# Antibody substitutions against a Mucilaginibacter response regulator

The target, a response regulator from Mucilaginibacter: MKRILLISTDATVQELLCANSSLLNAEVEVNECTQDLLQKIKQHKPDVLVIDFILNDENGGGLCHQVKSDPQLRDLPIVLLSEYTTIDRIATKFGCDAIVNKPTDVQHLAAAIINLLQPHHAH

The starting antibody Fv, numbered sequentially along each chain: VH: QVQLQQPGAELVQPGTSVRLSCKASGYTFTDFFMHWVKQRPGQGLEWIGEIDPETGEANYNEKFKTKATLTVDKSSSTAYMQLSSLTSEDSAVYYCTRFNQPIFPEGYWGQGTLVTVSA VL: DIQMTQSPASLSASVGETVTITCRASGNIKPFFAWYQQKQGKSPQLLVYNAKKLADGVPSRFSGSESGTQYSLKINSLQPEDFGSYYCQHLSELPFTFGSGTKLELK

This is the structural model for those sequences.
């Protein structure tokens, strides 16, 4: 069973993923705090990370960059959630593997996650 | 140490062009967009545009679209802005700045280049 | 384009006073908003990002707030080094426009 780690304070996204975990054939863990995030990711060992671009104290894009810069985590697939399409042009600077724009539905979010969980994902 | 190095001043004649440089050091040049900002003496800040050093693609404030041309040289980690058809209204300080689409601003600014278009 | 209406244009105050500077956005930009300080003859310096978050090294006497499309910078107990110019900027969509600025001068 695949493991999804969601880093978000957005209750709508939390409910969307948790209510549809069986559709994803995955366990969903929610984390609203960014303190010691890299260590928490290493302990949790998710198969995919879903990060909200707007987090309490931190820029979710900056967190993506931190994760991808860590040698142990650089291959971890990341979906970045954003309500702002203007970040689409800079996504490569964050290192995220996909962007899902909010508001979203289960079909769009699940498609992005499932695509990244495939073993030989094309660039 | 991140640094953005700009020449201090340029004295130019009306109707000519000038190319301003911004040499970056202390970070991976292609990882961040470079932005340019104009400030006329005693006046406010105006955003001119941005460039992605990796691709060379630029986006401009419409006000400056025909005035400014942004380019980069990856091999020297240098961003350039050419100002064309100079007039006295182009006399200003021009800053380069690196801020990462900026809900995570990193606060790195060049010292600015004072462009004086001779009367 | 989203416009930033900054007020006041100038402000005179004494050391130890508390002042507030405001910017109003012409559209929804939350929270993509920053405040900058510029001392005479120097480059701008970031004070506040994400409307309320202090940049590294900025004293706690500075605070940012937001209400709807209005953004405020409050400076408690002014110090001599706080005099200069202040600019707001939205960072929501291109172009990233600045407010017109506020000169904070010693009374």
């Amino acid at each position: 069973m695949k493991r999804i780690l969601l880093i978000s304070t957005d209750a709508t996204v939390q409910e969307l993923l948790c209510a549809n975990s069986s559709l994803l054939n995955a366990e969903v863990e929610v984390n609203e705090c960014t303190q010691d995030l890299l260590q928490k990711i290493k302990q949790h060992k998710p198969d995919v990370l879903v990060i909200d671009f707007i987090l309490n104290d931190e820029n979710g894009g900056g967190l993506c960059h931190q994760v991808k810069s860590d040698p142990q985590l650089r291959d971890l697939p990341i979906v970045l959630l954003s309500e702002y399409t203007t970040i689409d042009r800079i996504a490569t600077k964050f290192g995220c593997d996909a962007i899902v724009n909010k508001p979203t539905d289960v079909q769009h979010l699940a498609a992005a996650i499932i695509n990244l969980l495939q073993p030989h994902h094309a660039h | 140490q991140v640094q953005l190095q700009q020449p201090g001043a340029e004295l130019v004649q009306p109707g000519t062009s000038v190319r301003l440089s911004c040499k970056a050091s202390g970070y991976t040049f292609t990882d961040f967009f470079m932005h340019w900002v104009k400030q006329r003496p005693g006046q406010g800040l105006e955003w001119i545009g941005e460039i992605d050093p990796e691709t060379g693609e630029a986006n401009y404030n419409e006000k400056f679209k025909t005035k400014a041309t942004l380019t980069v040289d990856k091999s020297s980690s240098t961003a350039y802005m050419q100002l064309s058809s100079l007039t006295s209204e182009d006399s200003a300080v021009y800053y380069c700045t690196r801020f990462n689409q900026p809900i995570f601003p990193e606060g790195y600014w060049g010292q600015g280049t004072l462009v004086t278009v001779s009367a | 384009d989203i416009q930033m209406t900054q007020s006041p244009a100038s402000l005179s105050a004494s050391v130890g006073e508390t002042v507030t500077i405001t910017c109003r956005a012409s559209g929804n930009i939350k929270p993509f908003f920053a405040w900058y300080q510029q001392k005479q003859g120097k480059s701008p310096q970031l004070l506040v990002y994400n409307a309320k978050k202090l940049a590294d090294g900025v004293p706690s006497r500075f605070s940012g707030s937001e209400s709807g499309t209005q953004y405020s910078l409050k400076i408690n107990s002014l110090q001599p080094e706080d005099f200069g110019s202040y600019y707001c900027q939205h960072l929501s969509e291109l172009p990233f426009t600045f407010g017109s600025g506020t000169k904070l001068e010693l009374k």

All structures and binding outcomes here are computed, and none has been tested experimentally.

## Heavy P to F at position 102, light F to H at position 32

Heavy P102 (CDR-H3) has no steady target contact, while light F32 (CDR-L1) packs against target F53, I54 and Y84. Is binding preserved, improved, or reduced following these substitutions?

Prediction: Reduced. The mutant has no reliable pose, and the starting design remains the running best. Either substitution could be responsible.

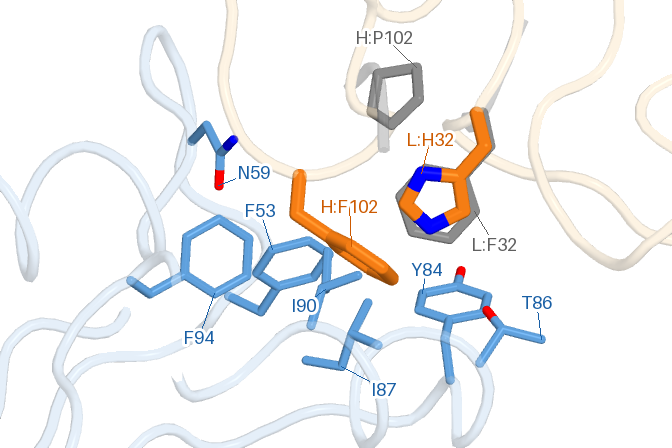
Heavy P to F at position 102 and light F to H at position 32, overlaid on the earlier pose near target F53, Y84 and I90, with old side chains gray, new ones orange and target residues blue. Here and below, any dashes link polar atoms that lie close in one sampled model; only those that persist from model to model count as bonds in the text.

## Light F to H at position 32

Would this substitution alone, at the contact with target F53, I54 and Y84, disrupt binding?

Prediction: Yes, binding is disrupted, and the mutant is dropped. Its placement is uncertain. In this background, the smaller, more polar histidine may suit that hydrophobic patch poorly.

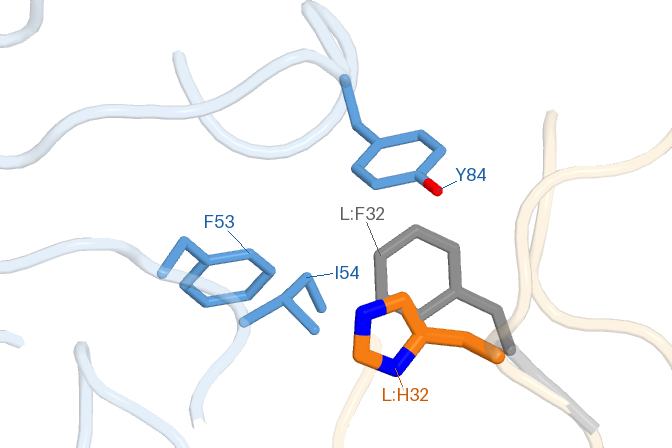
Light F to H at position 32, overlaid on the earlier pose beside target F53, I54 and Y84.

## Light S to T at position 92

Light S92 (CDR-L3) makes a backbone hydrogen bond with target T86. Threonine here: good idea or bad idea for binding?

Prediction: Bad idea; binding drops, so serine stays. No dependable pose emerges. Threonine's branched side chain may disturb the local backbone.

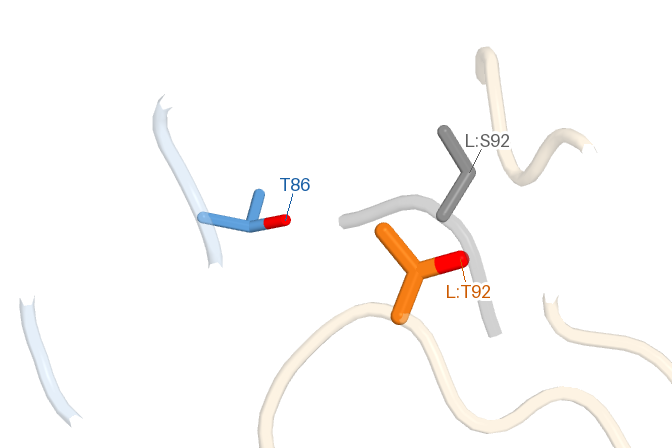
Light S to T at position 92, with target T86.

## Heavy E to R at position 50, heavy E to D at position 54

In CDR-H2, heavy E50 forms a salt bridge with target R89, and heavy E54 with target K93. Statement: these substitutions would impair recognition. True?

Prediction: True, recognition would be impaired, and both glutamates stay. The pose is unresolved. Arginine probably repels target R89, and the shorter aspartate may reach K93 less easily, but the effects cannot be separated.

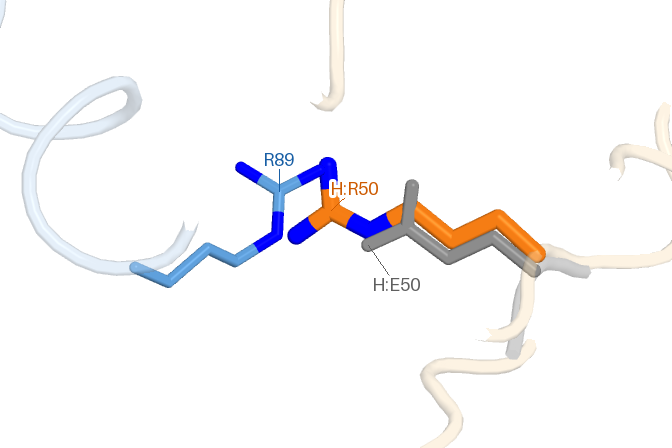
Heavy E to R at position 50, overlaid on the earlier pose beside target R89.

## Heavy D to E at position 31, light L to R at position 94

Heavy D31 (CDR-H1) grazes target H65 and K93; light L94 (CDR-L3) rests against target R89. Would one anticipate this mutant to bind less well than the running best?

Prediction: Yes, weaker binding is anticipated, and neither substitution is kept. The model finds no convincing placement. Another positive charge beside target R89 is a plausible cause, though the heavy substitution may contribute.

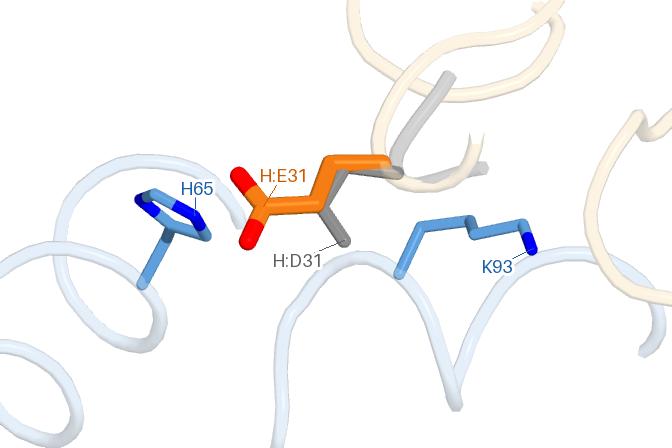
Heavy D to E at position 31, overlaid on the earlier pose near target H65 and K93.

## Heavy P to F at position 102, light K to Y at position 30

Heavy P102 lacks a steady contact, and light K30 (CDR-L1) makes a backbone hydrogen bond with target Y84. Is binding preserved, improved, or reduced with aromatics at both positions?

Prediction: Improved, giving a new running best. Heavy F102 packs against target I90, while light Y30 only brushes Y84. Heavy I103 gains a backbone hydrogen bond with target N59, and light F32 reaches target I87. Added hydrophobic packing may explain the pair's gain.

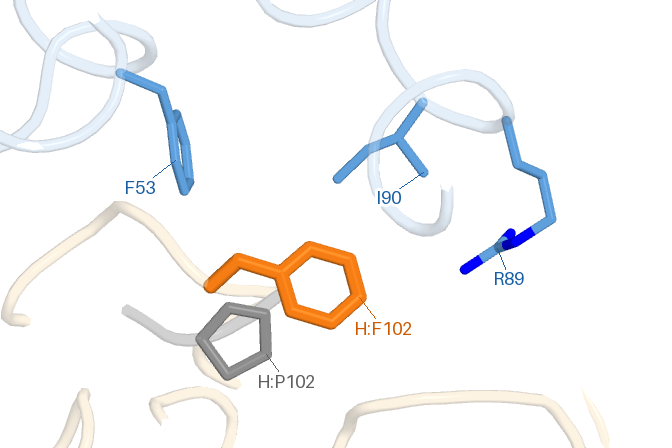
Heavy P to F at position 102, with target F53, R89 and I90.

## Heavy F to Y at position 32, heavy I to L at position 103, light P to Y at position 31

Heavy F32 skims target H65 and K93. Heavy I103 contacts target F53, N59, G61 and F94, and light P31 lies against target Y84. Would these substitutions disrupt binding?

Prediction: No, they enhance binding, and all three carry forward. The pose shifts: heavy Y32 has no steady contact, and heavy L103 meets target H65 and F94. Light Y31 packs against target L55, E58 and N59 and hydrogen-bonds to their backbone. That loop grip may help, though no substitution is isolated.

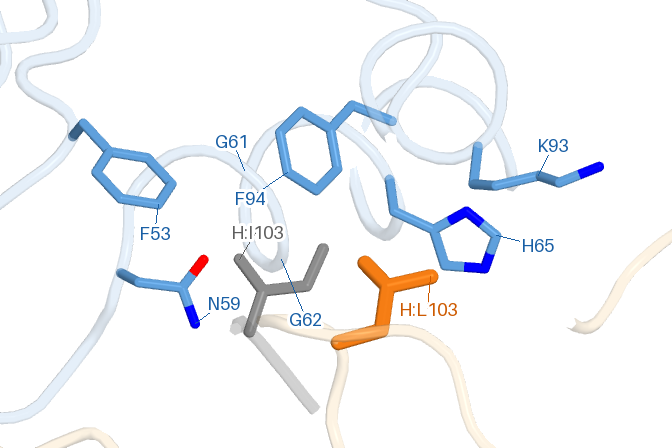
Heavy I to L at position 103, with target F53, N59, H65 and F94.

## Heavy E to I at position 106

Heavy E106 (CDR-H3) makes no lasting target contact. Isoleucine here: good idea or bad idea?

Prediction: Good idea, affinity rises, and the mutant becomes the running best. Heavy I106 also lacks a steady contact, so contacts do not explain the gain.

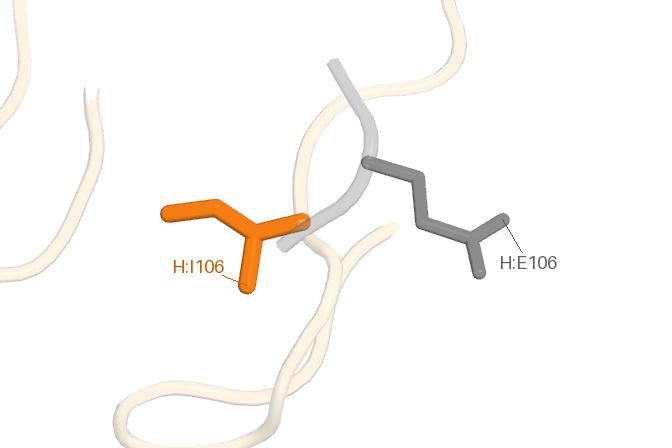
Heavy E to I at position 106, with no target residue close enough to draw.

## Heavy E to Q at position 50, heavy F to E at position 104, light Y to N at position 31

Heavy E50 pairs with target R89, and heavy F104 lightly touches target E58, N59 and Q66. Light Y31 lies along target L55 through N59, hydrogen-bonding to the backbone. Statement: these substitutions would impair recognition. True?

Prediction: True, recognition would be severely impaired, and none is kept. No credible pose remains. Losing the salt bridge, placing an acid near target E58 and shortening light residue 31 could each contribute.

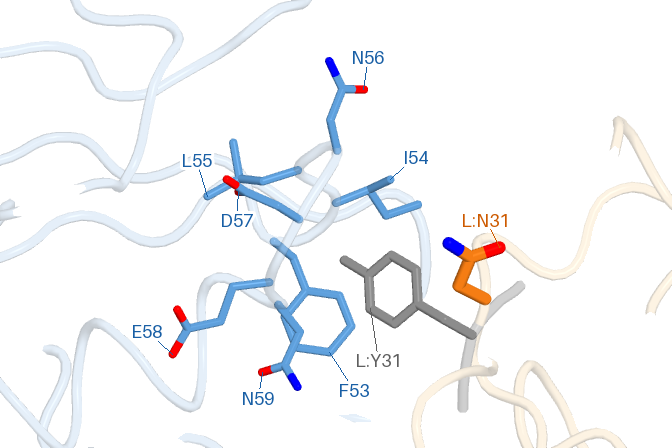
Light Y to N at position 31, with target F53 through N59.

## Heavy F to G at position 102

Heavy F102 now packs against target F53, I87, I90 and F94, and its backbone hydrogen-bonds to N59. Would one anticipate the glycine mutant to bind less well than the running best?

Prediction: Yes, much weaker binding is anticipated, so phenylalanine stays. The pose is undetermined. Glycine probably leaves the hydrophobic patch unfilled and loosens the loop.

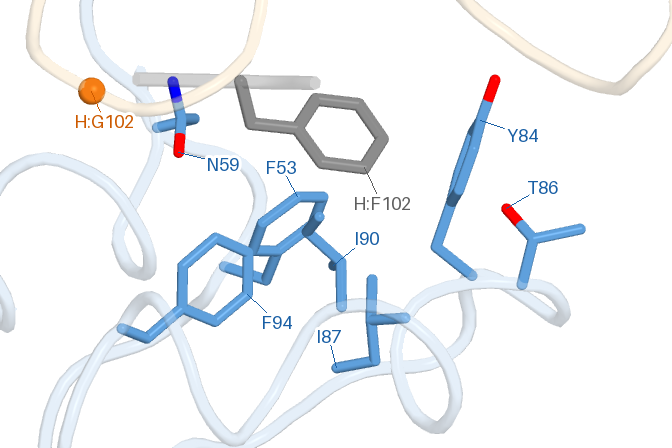
Heavy F to G at position 102, overlaid on the earlier pose near target F53, I87, I90 and F94.

## Heavy F to L at position 33, light F to H at position 32

Heavy F33 (CDR-H1) contacts target I90 and K93; light F32 contacts target F53, I54, N59 and Y84. Is binding preserved, improved, or reduced following these substitutions?

Prediction: Reduced, leaving the running best unchanged. Heavy L33 keeps both contacts. Light H32 hydrogen-bonds to and packs against target Y84 but loses the other neighbors, which may outweigh the new bond.

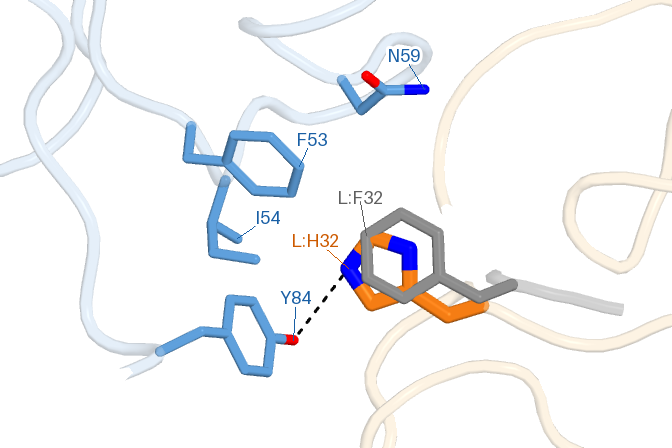
Light F to H at position 32, with target F53, I54, N59 and Y84.

## Heavy F to I at position 102, light K to N at position 53

Heavy F102 sits against target F53, I87, I90 and F94. Light K53 (CDR-L2) forms a salt bridge with target E58 and hydrogen-bonds to the D57 backbone. Would these substitutions disrupt binding?

Prediction: Yes, binding is badly disrupted, and both are discarded. No trustworthy pose is found. Isoleucine may fill the patch poorly, and asparagine cannot form the salt bridge; either could matter.

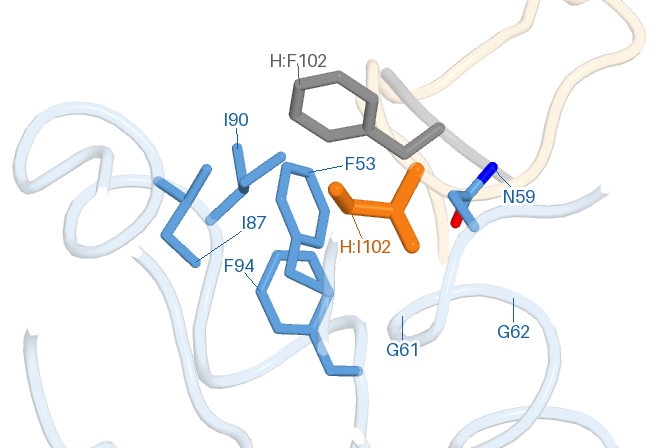
Heavy F to I at position 102, with target F53, I87, I90 and F94.

## Light F to H at position 32

Light F32 packs against target F53, I54, N59 and Y84. Histidine alone in the current background: good idea or bad idea?

Prediction: Bad idea; binding drops, and the running best stands. Light H32 makes only glancing contact with those residues, suggesting looser packing.

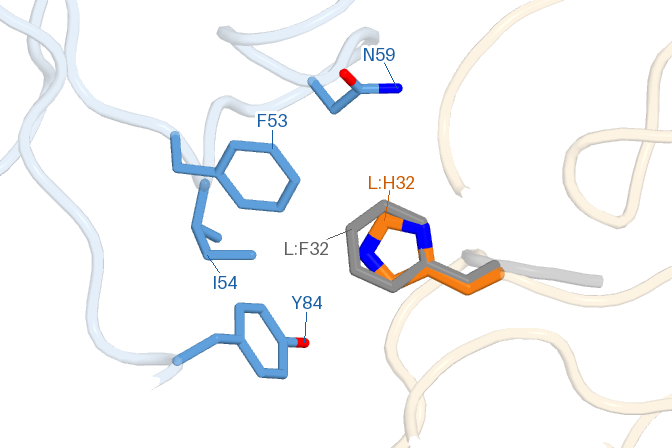
Light F to H at position 32, beside target F53, I54, N59 and Y84.

## Heavy P to R at position 105, light F to H at position 32

Heavy P105 (CDR-H3) has no steady target contact; light F32 still meets target F53, I54, N59 and Y84. Statement: this pair would impair recognition. True?

Prediction: Not true; recognition would improve, and both substitutions carry forward. Light H32 packs against target F53 and Y84 and hydrogen-bonds to Y84. Heavy F33 and E50 gain packing against target R89, while heavy N100 loses contacts.

Since histidine alone fares worse, heavy R105 appears to make the difference, despite having no steady contact itself. Replacing proline may let CDR-H3 settle differently.

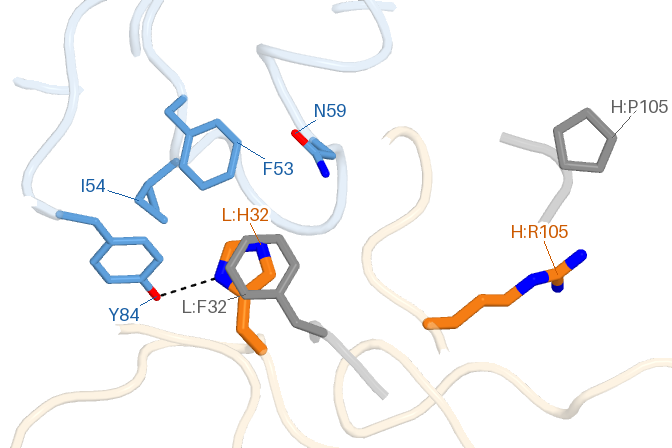
Light F to H at position 32 and heavy P to R at position 105, with target F53, I54, N59 and Y84.

## Heavy F to L at position 33, heavy G to K at position 107

Heavy F33 contacts target R89, I90 and K93, while heavy G107 (CDR-H3) has no steady partner. Would one anticipate this mutant to bind less well than the running best?

Prediction: No; one would anticipate better binding, and both substitutions are kept. Heavy L33 retains target I90 and K93, heavy Q101 gains I90, and heavy K107 has no steady contact. These small changes do not clearly explain the gain.

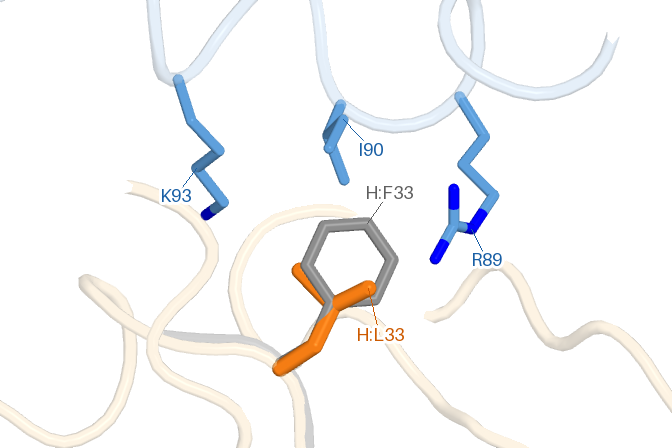
Heavy F to L at position 33, with target R89, I90 and K93.

## What the predictions favor

The overall best is this last mutant, predicted to bind far better than the start, with a confidently modeled interface: VH: QVQLQQPGAELVQPGTSVRLSCKASGYTFTDYLMHWVKQRPGQGLEWIGEIDPETGEANYNEKFKTKATLTVDKSSSTAYMQLSSLTSEDSAVYYCTRFNQFLFRIKYWGQGTLVTVSA VL: DIQMTQSPASLSASVGETVTITCRASGNIYYHFAWYQQKQGKSPQLLVYNAKKLADGVPSRFSGSESGTQYSLKINSLQPEDFGSYYCQHLSELPFTFGSGTKLELK

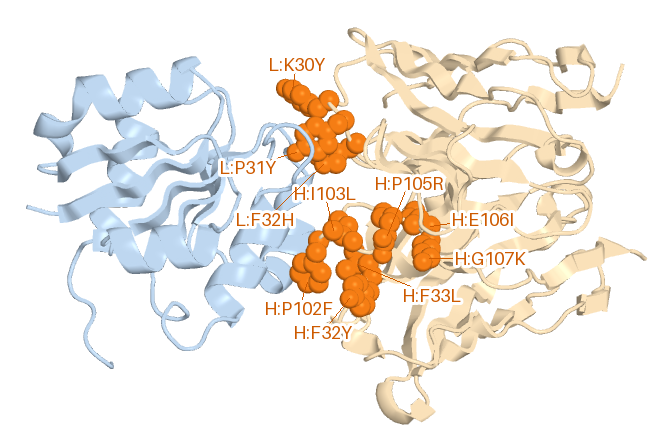
The final complex, with the target pale blue, the antibody pale orange and side chains that differ from the start as orange spheres.

The predictions favor acids facing the target's basic residues: heavy E50 for R89, and heavy D52 and E54 for K93. The neighboring hydrophobic surface suits aromatic rings. In the final model, heavy F102 meets target G62, H65, K93 and F94, while heavy F104 covers target F53, I87 and I90. Heavy L33 and light L94 add nonpolar packing at target I90 and R89, respectively.

The target's loops suit side chains that both pack and hydrogen-bond. Light Y31 lies along target I54 through E58, light K53 bonds to the target D57 backbone, light Y30 and H32 meet target Y84, and light E93 bonds to target T85 and T86.

The predictions disfavor glycine at heavy 102, threonine at light 92, and histidine at light 32 unless heavy R105 accompanies it. On evidence from combined substitutions only, they also argue against positive charge facing target R89, removing salt bridges, and shortening light Y31.